# Substitutions in a minibinder against an anti-sigma factor antagonist

The target was the anti-sigma factor antagonist from Eubacteriales.

Target sequence: MTLDITFKHENQVLTIYLKGELDHHAVSKIKDTIDLQLVRAPVKKLVLDLGEVSFMDSSGIGLIVGRYNRIRSLGGTMAIKNPGGNLLKILKMSGIDKLMKIS

Starting binder sequence: SDLVAALGDDDSPPSEAQARAAVRLLENLVAFMESEDGGLTDDQREFLLRFARANLAKFSDFPEEAERFRAIIEEIEQ

Predicted starting complex, target first:
Amino acid sequence: MTLDITFKHENQVLTIYLKGELDHHAVSKIKDTIDLQLVRAPVKKLVLDLGEVSFMDSSGIGLIVGRYNRIRSLGGTMAIKNPGGNLLKILKMSGIDKLMKIS
Amino acid sequence: SDLVAALGDDDSPPSEAQARAAVRLLENLVAFMESEDGGLTDDQREFLLRFARANLAKFSDFPEEAERFRAIIEEIEQ
């Protein structure tokens, strides 16, 4: 299954819609896409929508932490939306839920 | 719970400390999913096997942690 990335930037909220798997094959492409969008325009809030993400491993955790550190250094905040049940367990057991809102 | 700092971010190359943290995360996930439902469902088993195999591939240069991942995979497959 290949990774699809789409995004929407409105009112300084950048929302990234991910479809597929957040693994070591996908992480660099997602990172580069997000980082480019963060440079192109002001972003107050970065949202990762995981509603169509079927799998995540520790590489996906690293991506989330890296983008959190980056948006924080730019003065913004980060949130995660729509993780499936297994993904939510990973987010909680890794401690990501202590860094950002997950809804 | 407090693993997020030890797991590192995507700007760091793999390290043995990260591999140890990934082992701990996998152990916590297995224990949590087993306790929640009184055992692993088929869907959870498939998910955990995939998670464990991805970690094994990422951290293969750290033989102690790689062996731990293999042992957990064997246990899940049983």
């Amino acid at each position: 299954m290949t990774l699809d990335i789409t995004f929407k930037h409105e009112n300084q909220v950048l929302t990234i819609y991910l479809k597929g798997e957040l693994d070591h094959h996908a992480v660099s492409k997602i990172k580069d896409t997000i980082d480019l969008q963060l440079v192109r325009a002001p972003v107050k809030k970065l949202v990762l929508d995981l509603g169509e993400v079927s799998f995540m491993d520790s590489s996906g955790i690293g991506l989330i932490v890296g983008r959190y550190n980056r948006i924080r250094s730019l003065g913004g905040t980060m949130a995660i939306k729509n993780p499936g049940g297994n993904l939510l367990k990973i987010l909680k057991m890794s401690g990501i839920d202590k860094l950002m809102k997950i809804s | 719970s407090d693993l997020v700092a030890a797991l590192g971010d995507d700007d760091s190359p793999p390290s043995e400390a990260q591999a140890r943290a990934a082992v701990r995360l996998l152990e916590n996930l297995v224990a949590f999913m087993e306790s929640e439902d009184g055992g692993l469902t088929d869907d959870q088993r498939e998910f955990l096997l995939r998670f464990a195999r991805a970690n094994l591939a990422k951290f293969s240069d750290f033989p102690e942690e790689a062996e731990r991942f293999r042992a957990i995979i064997e246990e899940i497959e049983q």

All structures and outcomes described here were computed by a predictive model rather than measured, and real binding may differ.

1. With glutamate in place of Asn55 in helix 3 of the starting binder, predicted binding was much stronger. The asparagine had hydrogen-bonded to target Ser58. Glutamate kept that bond, packed against the serine and also bonded to its backbone, which apparently outweighed the nearby negative charge of target Asp57. This design became the template, the basis for further substitutions.

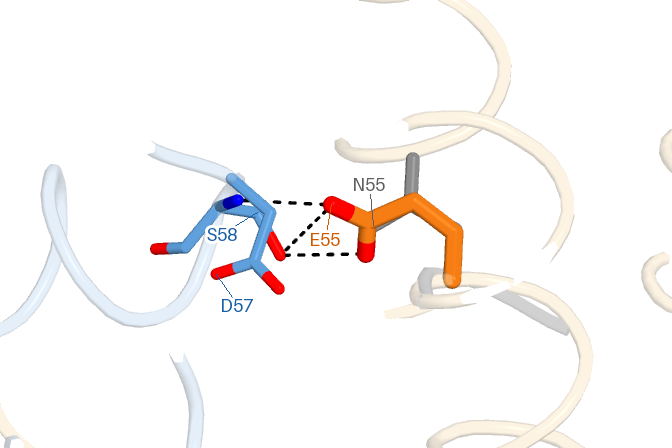
Glutamate (orange) in place of Asn55 (gray), beside target Asp57 and Ser58 (blue). The close-ups each come from a single predicted structure, whose polar contacts are dashed; only those that persist from model to model count as bonds in the text.

2. Valine in place of Leu29, in helix 2, left computed binding about level. Leucine had rested on target Lys89 and Ile90, whereas valine met Ile90 and Met93, seemingly an even exchange of nonpolar contacts. The template was kept.

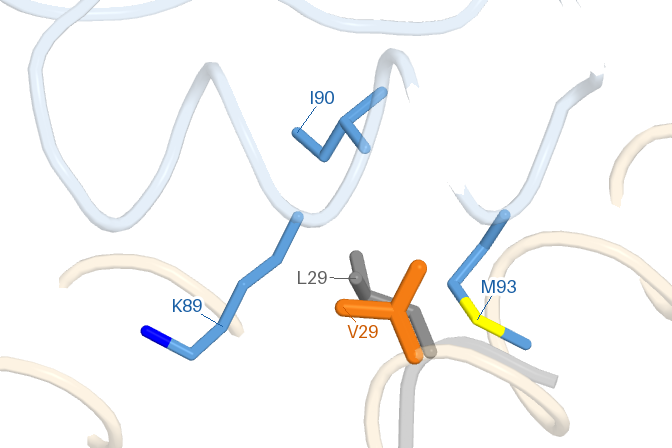
Valine in place of Leu29, with target Lys89, Ile90 and Met93.

3. A design with leucine in place of Val4, asparagine in place of Asp9 and aspartate in place of Glu55 scored alongside the template and was not adopted. In helix 1, Leu4 added target Ser94 and Ile96 to valine's contacts with Val65, Gly95 and Leu99. Loop position 9 had no lasting partner before or after. Asp55 packed less against target Ser58 but preserved the hydrogen bonds, suggesting that either carboxylate could serve there.

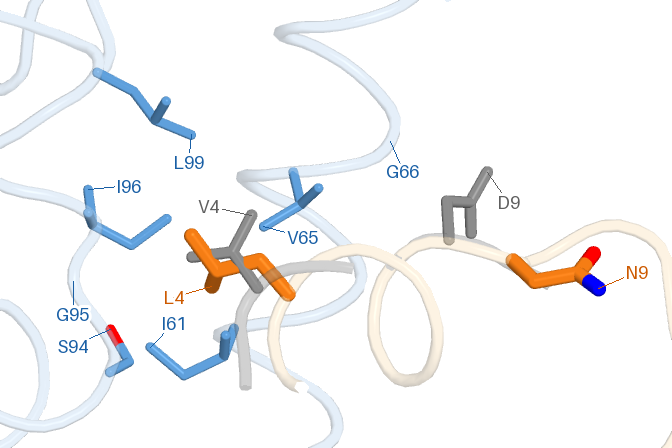
Leucine in place of Val4 and asparagine in place of Asp9, with target Val65, Ser94, Ile96 and Leu99.

4. Glutamine in place of Leu7, serine in place of Ala22 and asparagine in place of Glu55 made the modelled interaction much weaker. Gln7 still met target Ile61 but lost Ser58, which position 22 continued only to graze. Asn55 gave up the bond to that serine's backbone. Undoing the gain of design 1 probably explained much of the drop, and the template stood.

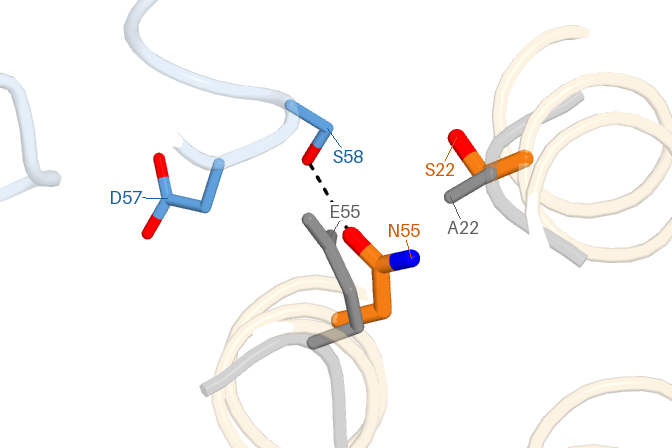
Asparagine in place of Glu55 and serine in place of Ala22, with target Asp57 and Ser58.

5. With leucine in place of Val4, glutamate in place of Asp10 and serine in place of Ala54, computed binding went up. Leu4 again extended to target Ser94 and Ile96. In the loop, Asp10 had only brushed target Lys31, while the longer Glu10 formed a salt bridge with target Arg67. Ser54 replaced alanine's packing on target Asp57 with a hydrogen bond and also met target Phe55. Since Leu4 had brought no net gain in design 3, the polar substitutions may have mattered, though neither was isolated. All three entered the template.

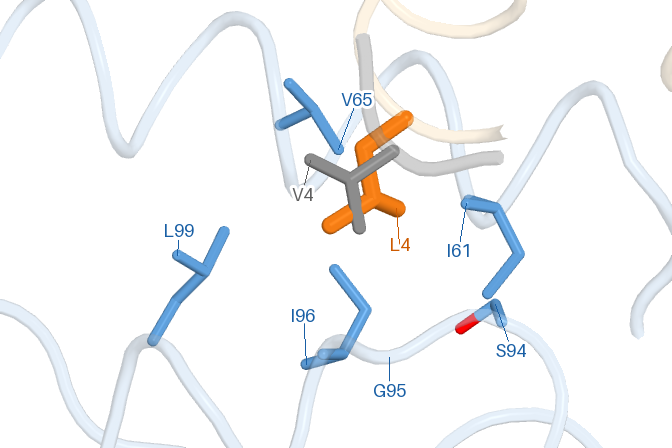
Leucine in place of Val4, with target Val65, Ser94, Gly95, Ile96 and Leu99.

6. Glycine in place of Glu10, tyrosine in place of Asn28 and leucine in place of Phe51 made little difference to predicted binding. Gly10 lost the salt bridge to target Arg67, Tyr28 only skimmed target Met93 where asparagine had packed, and Leu51 lost target Met56 while keeping Phe55, Asp57 and Ile90. The loop may have compensated, as the Gly10 backbone bonded to target Lys31 and binder Asp11 paired with both Lys31 and Arg67. The template was unchanged.

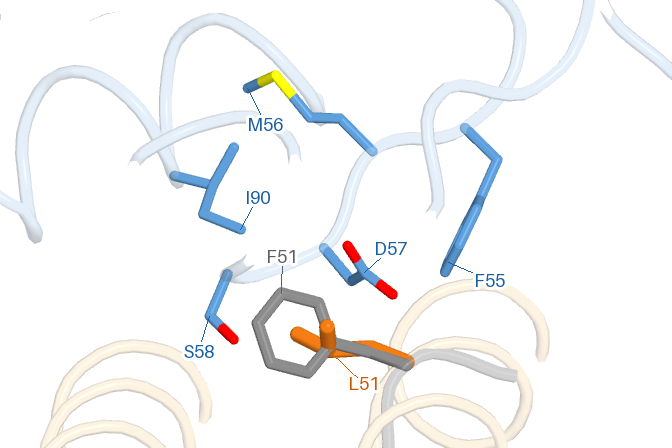
Leucine in place of Phe51, with target Phe55, Met56, Asp57 and Ile90.

7. Arginine in place of Asn28, valine in place of Leu29 and glutamate in place of Ala57 were predicted to stabilize the complex. Arg28 retained the packing on target Met93 and added a hydrogen bond to its backbone. Where alanine had found no partner, Glu57 lay against target His24 and bonded to His25. Val29 shifted from target Lys89 to Met93, as it had without benefit in design 2, so the two longer side chains were the likelier contributors. This became the template.

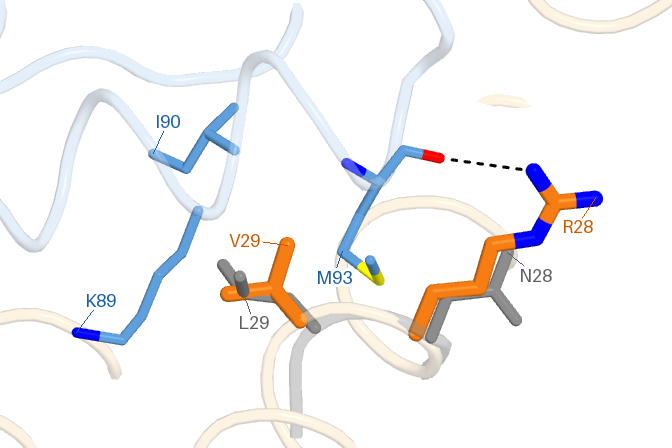
Valine in place of Leu29 and arginine in place of Asn28, with target Lys89, Ile90 and Met93.

8. With asparagine in place of Leu7, leucine in place of Ala22 and leucine in place of Val29, the design scored far below the template and was set aside. Asn7 lost leucine's packing on target Ser58 and Ile61, and neighboring binder Leu4 lost target Ser94 and Ile96. Leu22 now pressed on target Ser58, and Leu29 regained target Lys89. Because leucine had been tolerated at 29, a loosened helix 1 or crowding at 22 was the more plausible cause.

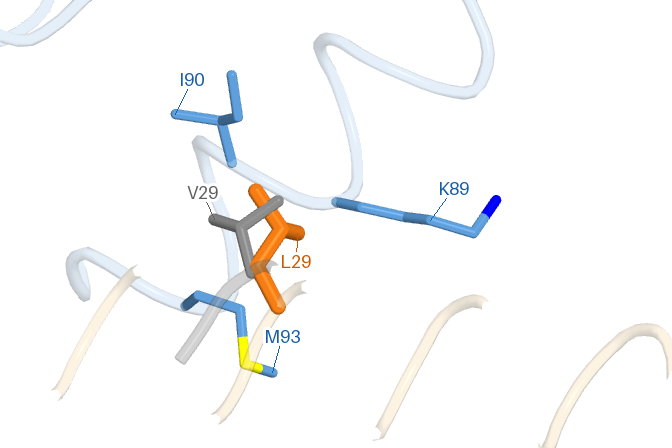
Leucine in place of Val29, with target Lys89, Ile90 and Met93.

9. Valine in place of Leu4, aspartate in place of Glu10 and threonine in place of Ala22 sent computed binding down. Val4 made a backbone hydrogen bond with target Ser94 but, of leucine's packing partners, kept only Leu99. Asp10 held the salt bridge to target Arg67 and added contacts with Lys31, Gly62 and Leu63, while Thr22, like alanine, hardly reached target Ser58. The added loop contacts apparently could not offset poorer packing by helix 1. The template remained.

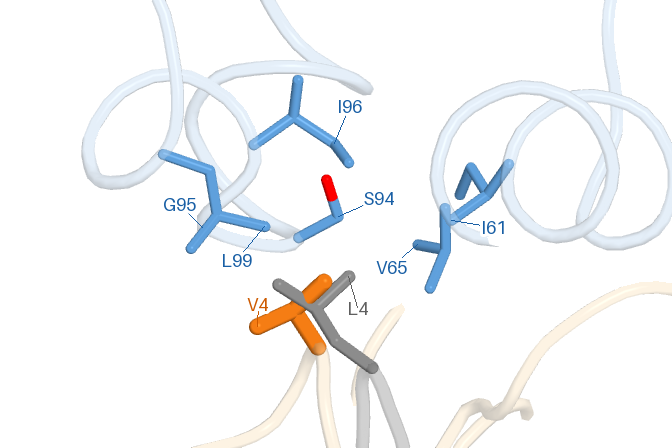
Valine in place of Leu4, with target Val65, Ser94, Ile96 and Leu99.

10. With serine in place of Met33, valine in place of Phe47 and asparagine in place of Phe51, predicted binding was far weaker. Ser33 gave up methionine's packing on target Asn86 and Lys89. Val47 lost target Phe55, Leu87 and Ile90, and Asn51 also lost Ile90, although it bonded to the backbone of target Met56. Together, the smaller side chains probably left this hydrophobic surface poorly covered. None was carried forward.

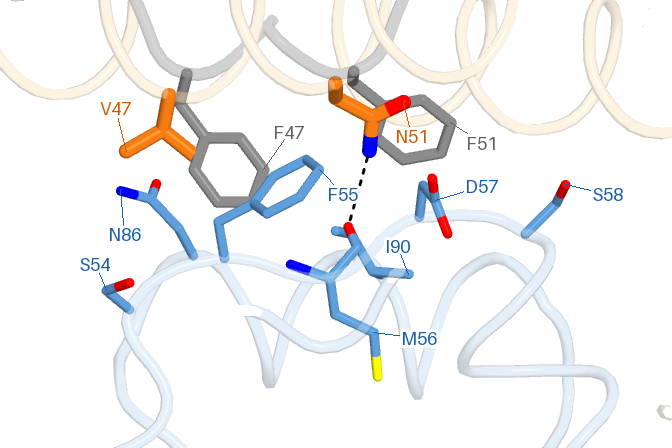
Asparagine in place of Phe51 and valine in place of Phe47, with target Phe55, Met56, Asn86 and Ile90.

11. Asparagine in place of Asp9 left the modelled interaction essentially as it was. Neither side chain engaged the target consistently from this loop position, so its charge appeared unimportant. The template kept aspartate.

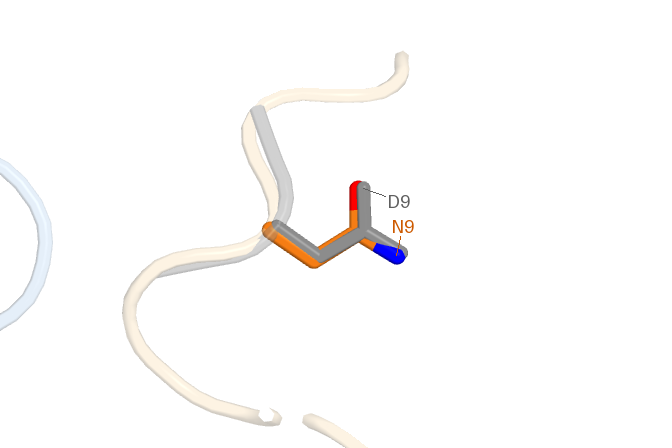
Asparagine in place of Asp9, with no target residue near enough to show.

12. Glycine in place of Ser12, isoleucine in place of Val29 and alanine in place of Ser35 scored about even with the template, which was retained. Positions 12 and 35 made no sustained contact with the target. Ile29 met target Ile90 and Met93 just as valine had, consistent with a site that accepted several aliphatic shapes.

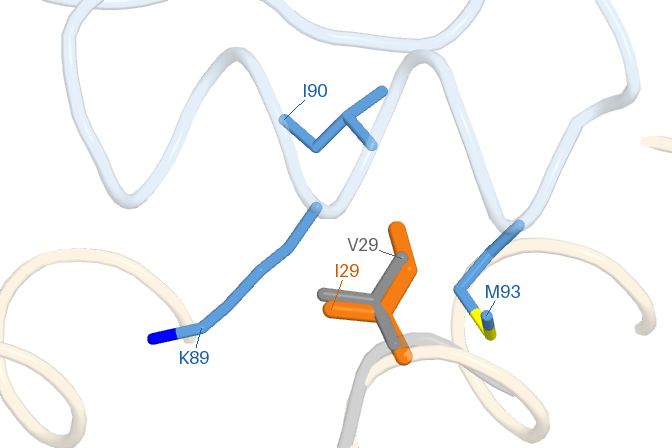
Isoleucine in place of Val29, with target Lys89, Ile90 and Met93.

13. With glutamate in place of Gln44, glutamate in place of Pro63 and alanine in place of Glu67, computed binding held steady. Glu44 turned a glancing contact with target Lys89 into a salt bridge, while the two helix 4 positions stayed out of the interface. That lysine was already paired with binder Glu36, which may have limited the value of another acid. The template stood.

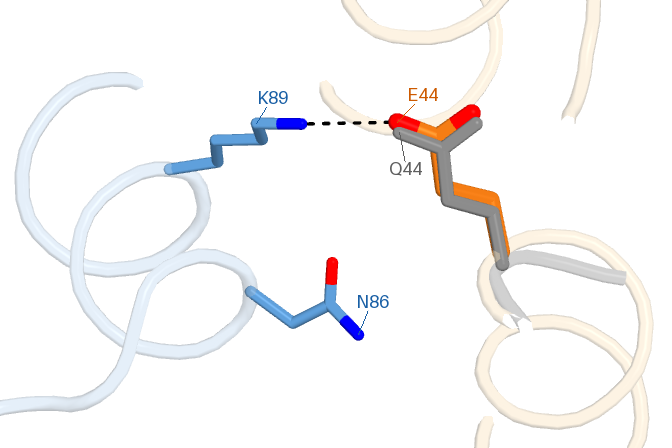
Glutamate in place of Gln44, with target Asn86 and Lys89.

14. Proline in place of Asp2 was predicted neither to stabilize nor to destabilize the complex appreciably. Neither residue had a regular target partner, and proline is generally tolerated at the start of a helix. The substitution was not kept.

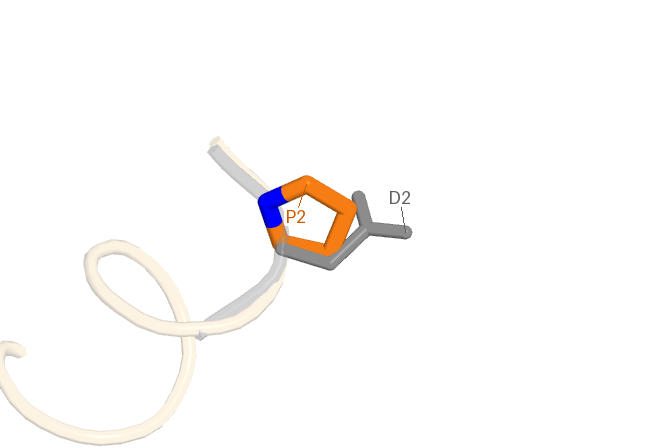
Proline in place of Asp2, with no target residue near enough to show.

15. Aspartate in place of Phe32, tryptophan in place of Phe47 and leucine in place of Glu55 weakened the modelled interaction greatly. Asp32 still touched target Met93 and exchanged packing on Lys89 for a salt bridge, and Trp47 kept phenylalanine's partners. Leu55, lacking a polar group, lost the hydrogen bonds to target Ser58. That loss was a likely cause given design 1, although the other substitutions could have contributed. The template was unchanged.

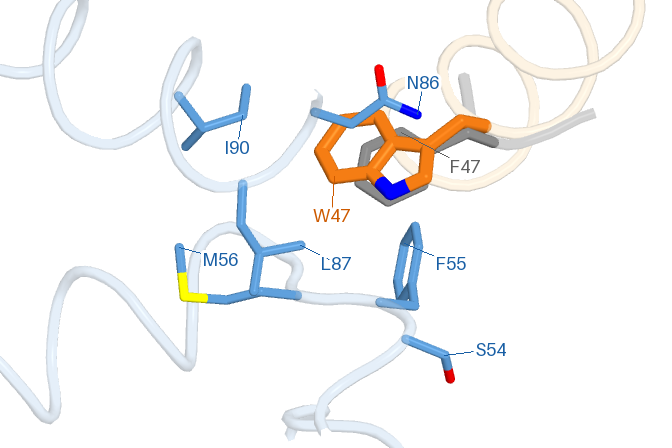
Tryptophan in place of Phe47, with target Phe55, Asn86, Leu87 and Ile90.

16. Tyrosine in place of Leu7, tryptophan in place of Phe32 and aspartate in place of Glu36 were predicted to destabilize the complex. Tyr7 hydrogen-bonded to target Ser58 and reached Gly62 but left Ile61. Trp32 added target Lys92, and Asp36 maintained the salt bridge with target Lys89. Losing the nonpolar contact with Ile61 may have been costly, but the contacts did not settle the cause. The design was dropped.

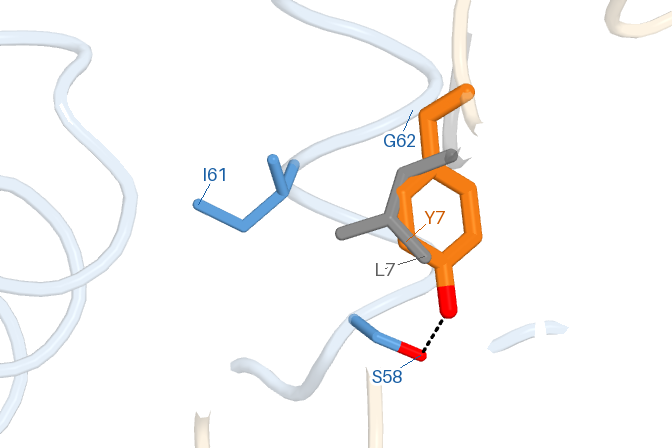
Tyrosine in place of Leu7, with target Ser58, Ile61 and Gly62.

17. With histidine in place of Leu4, isoleucine in place of Leu7 and lysine in place of Leu25, computed binding fell sharply. His4 left the patch around target Val65, Ile96 and Leu99 and merely grazed Asn69, while Ile7 had no stable contact. Lys25 lost leucine's packing on target Ser58, Met93 and Ser94. Replacing the three leucines together probably unseated this part of the binder, and the template was retained.

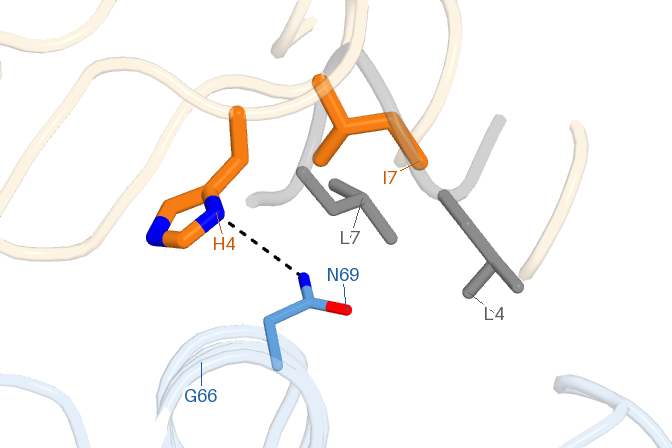
Histidine in place of Leu4 and isoleucine in place of Leu7, with target Gly66 and Asn69 and the old binder overlaid on the new pose.

The best overall was design 7, with predicted binding far stronger than that of the starting binder and a confidently modelled interface. It carried the new residues Leu4, Glu10, Arg28, Val29, Ser54, Glu55 and Glu57.

Final binder sequence: SDLLAALGDEDSPPSEAQARAAVRLLERVVAFMESEDGGLTDDQREFLLRFARSELEKFSDFPEEAERFRAIIEEIEQ

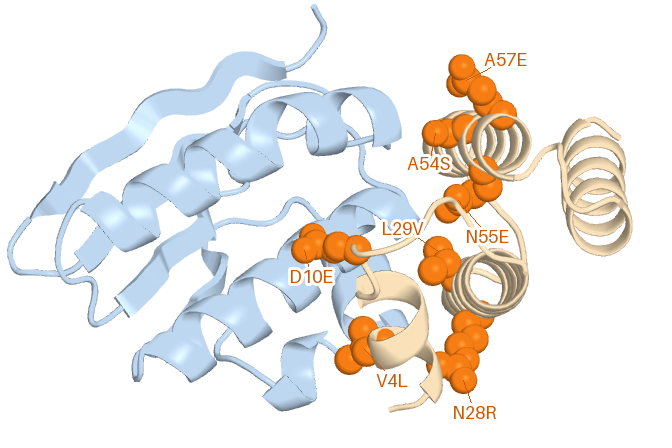
The final complex, with the target pale blue, the binder pale orange and side chains that differ from the start as orange spheres.

Against this target, the predictions favored two nonpolar groups of binder residues. Leucines at 4, 7 and 25 covered target Ile61, Val65, Met93, Ile96 and Leu99, and phenylalanines at 47 and 51 covered target Phe55, Leu87 and Ile90, with leucine tolerated at 51 in one combination. Alongside them, binder Phe32, Met33 and an aliphatic residue at 29 lined the target helix bearing Lys89 and Met93.

The clearest polar preference was for glutamate at binder position 55, bonded to the side chain and backbone of target Ser58, with aspartate a possible alternative. Favored only in combinations were binder Glu10 facing target Arg67, Ser54 facing target Asp57, Arg28 at the backbone of target Met93, and Glu57 beside target His24 and His25.

The predictions disfavored designs that removed the carboxylate at 55, replaced Leu7, or put small or polar residues into the nonpolar groups, although most of this evidence came from combined substitutions. They offered no reward for another acid near target Lys89 or for the substitutions tried outside the interface.